The target is a KTSC domain-containing protein from Alphaproteobacteria. The site spans several strands, their neighbouring loops and a little helix, and a nanobody meets it with both CDRs and framework.

Target sequence: MEARIDTKEKWRNTMDRYPVTSSNLAEVGYDPELETLEVQFKSGGVYQYFNVTAVMYERLMSADSLGRYFNKEIKGHYPEAKL

Starting nanobody: QVQLVESGGGPVEAGGSLRLSCAASGRTSDIYLMAWFRQAPGKEREFLSVLKWSTGKSSIADSVKGRFTMSRDPAKITVYLQMNGLKPEDTAVYYCAALRSSRLGSGSVGEDSFDWGQGTQVTVSS

Numbering runs sequentially along each chain and follows no antibody scheme. All structures and binding outcomes here are computed, and none is backed by experiment. Each mutant is built on the baseline, the best design so far, and compared with it.

## Mutant 1

K57L, V109T and E111Y together give a poorer predicted binder, with no reliable pose. Binder Lys57 forms salt bridges with target Asp31 and Glu33, which leucine cannot do. That loss may matter, but the other changes also alter interface residues.

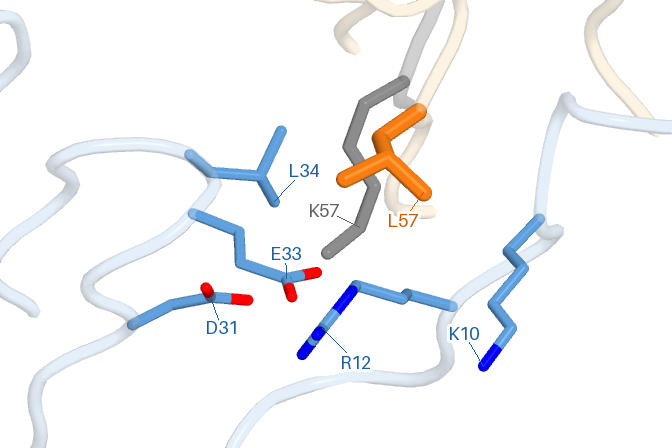
K57L near target Asp31, Glu33 and Leu34, with the old side chain gray, the new one orange and target residues blue. Throughout, dashed lines are the polar contacts of just the one model drawn; some don't hold up in repeat predictions, and the text doesn't count them.

## Mutant 2

With Y32L, V50R and G110P, predicted affinity is lower and the pose uncertain. Arginine brings charge to a nonpolar contact with target Phe50, leucine cannot keep binder Tyr32's hydrogen bond to target Glu35, and proline may disturb the backbone hydrogen bond to target Tyr78.

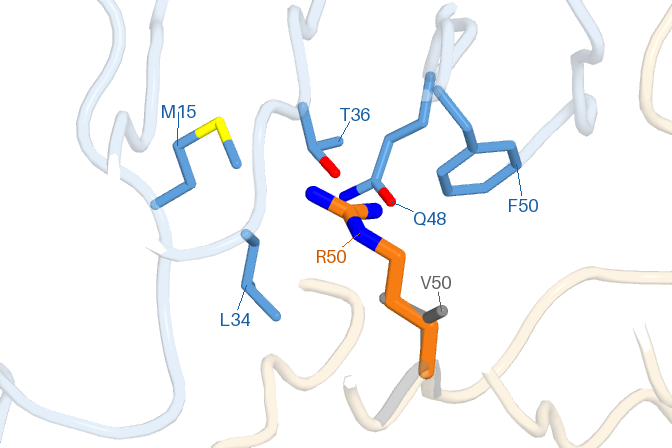
V50R laid onto the baseline pose, near target Thr36, Gln48 and Phe50.

## Mutant 3

The single change Y32E lowers predicted affinity. Besides bonding to target Glu35, binder Tyr32 rests against target Asn51. No dependable pose emerges, but repulsion between the new glutamate and Glu35 is a reasonable inference.

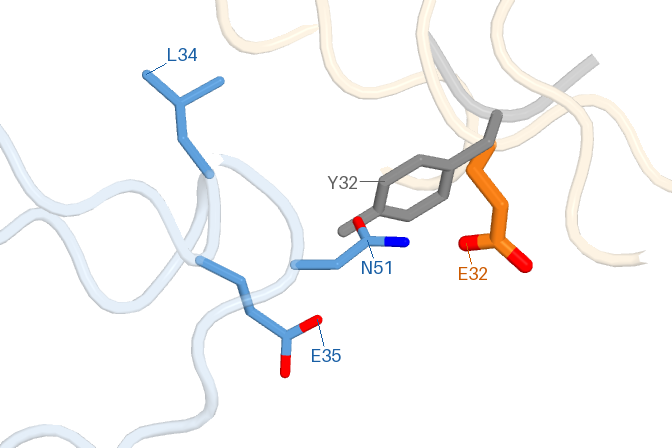
Y32E beside target Leu34, Glu35 and Asn51.

## Mutant 4

The G110W mutant is predicted to bind worse and cannot be placed with confidence. Binder Gly110 makes the backbone hydrogen bond to target Tyr78, and so close an approach may leave little room for a side chain.

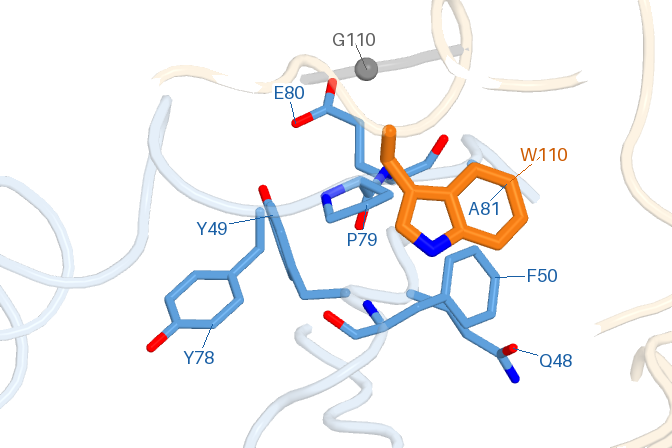
G110W superimposed on the baseline pose, near target Tyr78, Pro79 and Glu80.

## Mutant 5

Combining S58N, G110K and F114L gives a much poorer predicted binder with no settled pose. Binder Gly110 is again replaced, and binder Phe114 loses the ring that lies against target Phe50. The effects cannot be separated.

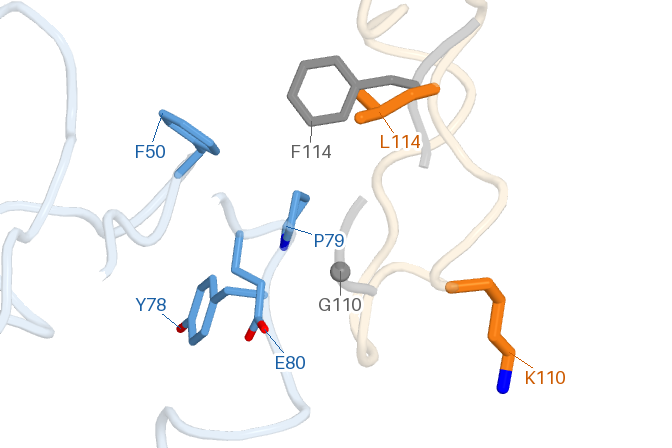
F114L and G110K laid onto the baseline pose, with target Phe50 and Tyr78.

## Mutant 6

T55L, S108L and G110N lower predicted affinity sharply, leaving the pose unresolved. Binder Thr55 and Ser108 only graze target Glu33 and Pro79, respectively. Losing the glycine is a suspect, though either leucine could also interfere.

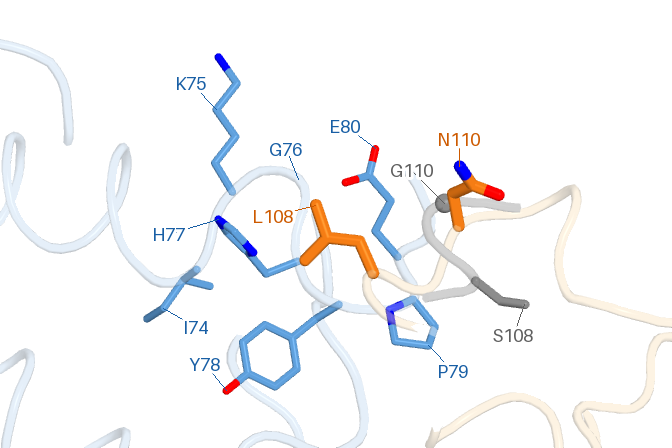
S108L and G110N overlaid on the baseline pose, along target Ile74 to Glu80.

## Mutant 7

S58T leaves predicted affinity about the same. Threonine hydrogen-bonds to target Asn13, which serine only brushes, and binder Asp62 no longer sits near the like-charged target Glu38. These apparent gains bring no clear benefit, so the change is not kept.

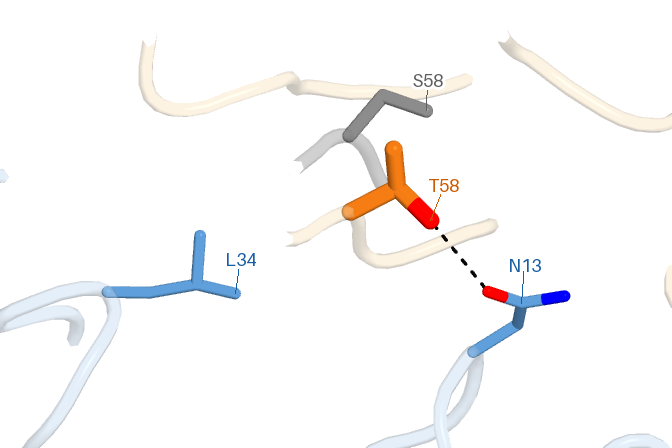
S58T beside target Asn13 and Leu34.

## Mutant 8

With K52N, the nanobody is predicted to bind far worse and has no reliable pose. Binder Lys52 forms a salt bridge with target Glu35, hydrogen-bonds to the backbone of target Glu33 and lies against target Leu34. Asparagine probably lacks both the charge and the reach this acidic patch calls for.

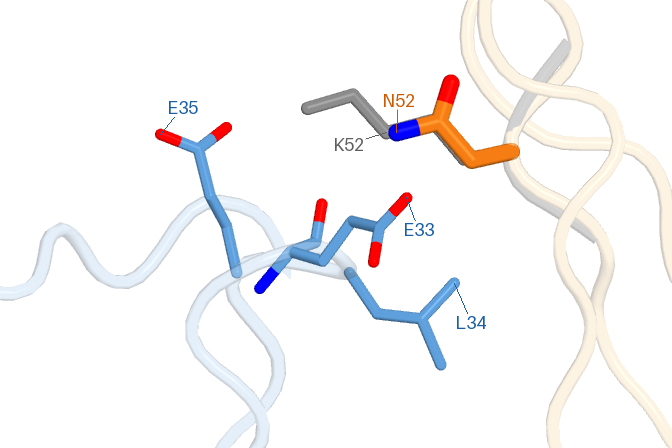
K52N laid onto the baseline pose, with target Glu33, Leu34 and Glu35.

## Mutant 9

S59I, S108T and S113N make a far poorer predicted binder. Of these binder serines, only Ser113 has a substantial contact, with target Pro79. Without a trustworthy pose, the contacts do not explain so large a drop.

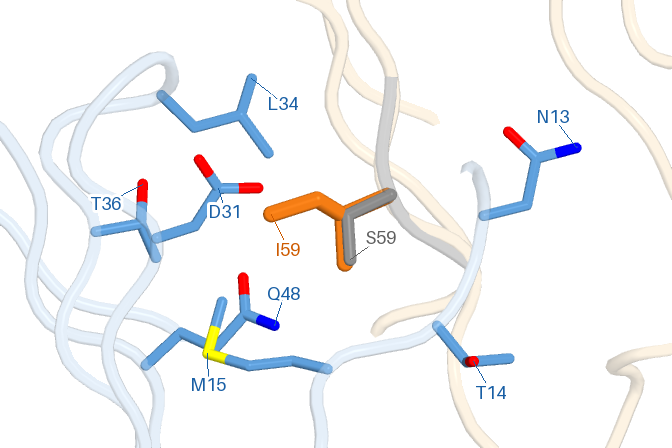
S59I superimposed on the baseline pose, near target Asn13, Leu34 and Gln48.

## Mutant 10

After Y32H, L33V and E111V, predicted affinity is much lower and the pose unclear. Each new side chain is shorter, which might weaken the respective contacts with target Glu35, Phe50 and Ala81.

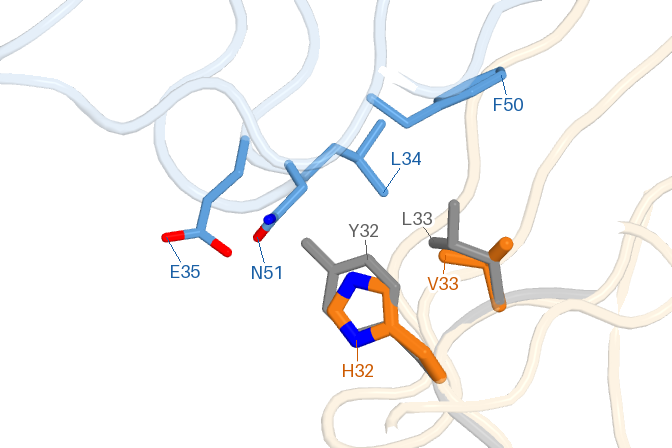
Y32H and L33V overlaid on the baseline pose, near target Glu35, Phe50 and Asn51.

## Mutant 11

S101R yields a better predicted binder and is carried forward. Neither serine nor arginine at this CDR3 position touches the target consistently, so the contacts leave the gain unexplained.

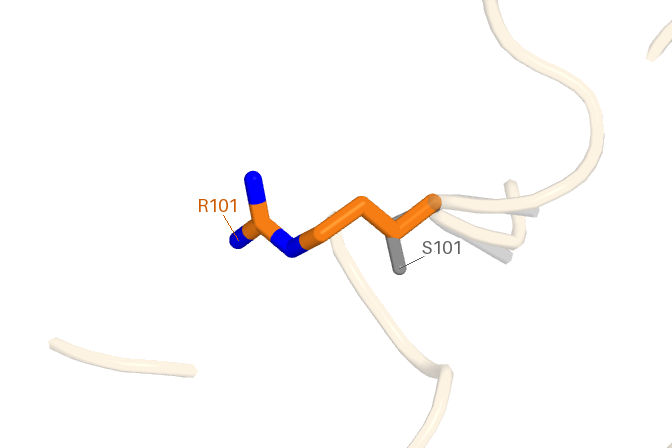
S101R, with no target residue close enough to be drawn.

## Mutant 12

V50Q raises predicted affinity greatly and joins S101R in the baseline. Binder Val50 simply rests against target Phe50. Glutamine keeps that contact, reaches target Leu34 and hydrogen-bonds to target Thr36 and Gln48. It appears to suit this mixed surface because its methylenes can pack while its amide pairs with polar groups that valine cannot satisfy.

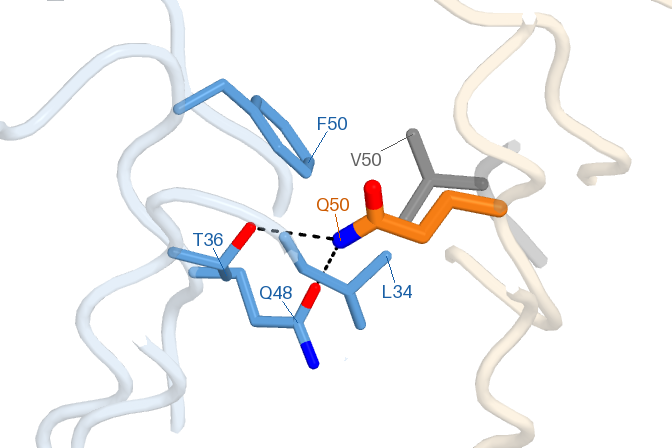
V50Q among target Leu34, Thr36, Gln48 and Phe50.

## Mutant 13

The mutant carrying L33F, S59D and G110Y is predicted to bind much worse, with no dependable pose. Phenylalanine may crowd target Phe50, where binder Leu33 sits. Binder Gly110 only skims target Tyr78 to Glu80 in this baseline, but its small size or flexibility could still matter.

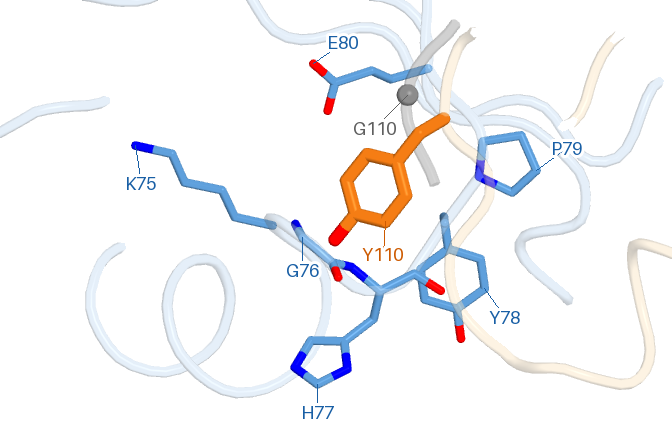
G110Y laid onto the baseline pose, along target Lys75 to Glu80.

## Mutant 14

Y32F, S58D and G110Q produce a poorer predicted binder. Binder Phe32 still meets target Asn51 but has no hydroxyl to bond with target Glu35. Binder Asp58 stays peripheral, Gln110 makes no lasting contact, and neighbouring Val109 loses its packing against target Gly76. Losses in both CDR1 and CDR3 may contribute.

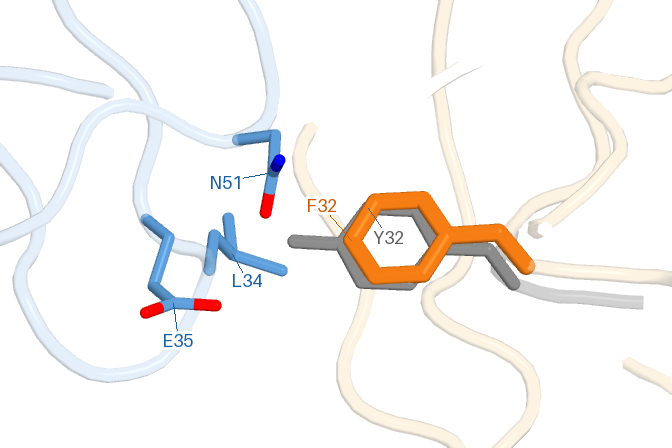
Y32F beside target Leu34, Glu35 and Asn51.

## Mutant 15

With S59Q, L104F and S113T, predicted affinity is far lower. Yet binder Gln59 gains a hydrogen bond to target Gln48 and packing against target Asn13 and Leu34. Binder Phe104 adds contact with target Pro79, which binder Thr113 still touches. These contacts do not account for the loss, a reminder that added interactions need not improve a design.

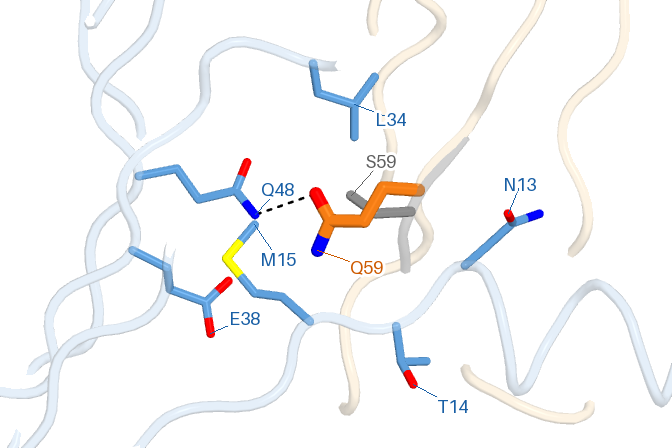
S59Q near target Asn13, Leu34 and Gln48.

## Mutant 16

The S108G mutant is a much poorer predicted binder, and its pose is uncertain. Binder Ser108 has no persistent target contact in this baseline, so the cause may be indirect, perhaps a more flexible CDR3.

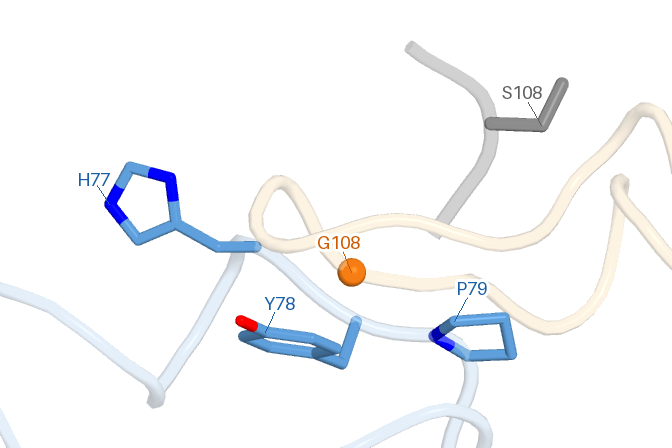
S108G superimposed on the baseline pose, near target His77, Tyr78 and Pro79.

## Mutant 17

K57R, S58I and G105E give higher predicted affinity, and all are kept. Binder Arg57 preserves the salt bridges to target Asp31 and Glu33 and now also packs against Asp31. Binder Ile58 lies against target Lys10 and Asn13, while binder Glu105 finds no steady partner.

Elsewhere, binder Leu104 gains contact with target Pro79, binder Lys52 loses target Leu34, and binder Asp62 comes close to target Glu38. Added packing with the salt bridges intact may explain the gain, but no single change can be credited.

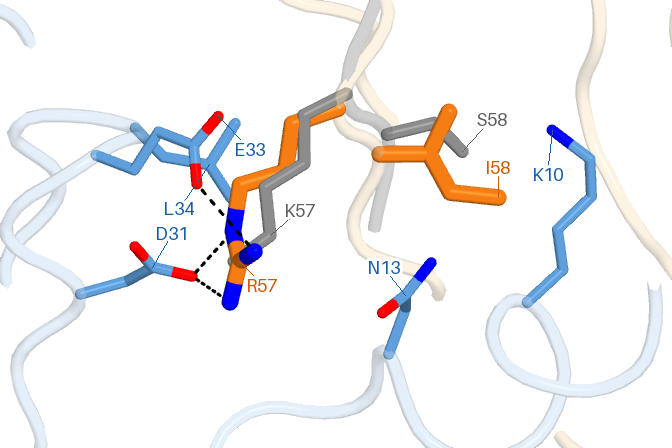
K57R and S58I with target Lys10, Asn13, Asp31, Glu33 and Leu34.

## The resulting design

Mutant 17 is the best overall. It carries V50Q, K57R, S58I, S101R and G105E, has a confidently modelled interface, and is predicted to bind far better than the starting nanobody.

Final sequence: QVQLVESGGGPVEAGGSLRLSCAASGRTSDIYLMAWFRQAPGKEREFLSQLKWSTGRISIADSVKGRFTMSRDPAKITVYLQMNGLKPEDTAVYYCAALRRSRLESGSVGEDSFDWGQGTQVTVSS

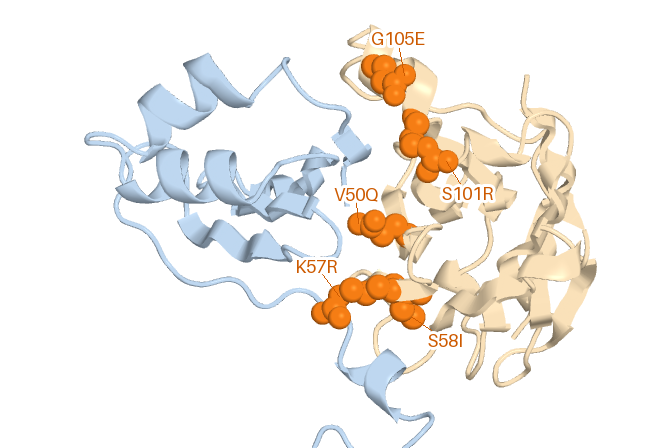
The final complex, with the target pale blue, the binder pale orange and side chains that differ from the start as orange spheres.

## What this target wants

The predictions favor long, positive side chains at binder positions 52 and 57, facing target Asp31, Glu33 and Glu35, with binder Tyr32 donating a hydrogen bond to that acidic patch. The clearest single gain comes from glutamine at binder position 50, which combines packing with hydrogen bonds to target Thr36 and Gln48. Binder Arg101 is favored for reasons the contacts do not reveal, and binder Ile58 is supported only in combination.

Nonpolar side chains carry much of the remaining interface: binder Leu33, Phe47 and Phe114 surround target Phe50, and binder Leu99 and Leu104 cover target Pro79. In the framework, Glu44 and Asp62 form salt bridges with target Lys82 and Arg17, respectively, though no mutant tests them.

On the binder, the predictions argue against a short neutral residue at position 52, an acid at 32 and glycine at 108. They also favor keeping Gly110 next to target Tyr78: every mutant replacing it fares worse, although only tryptophan is tested alone.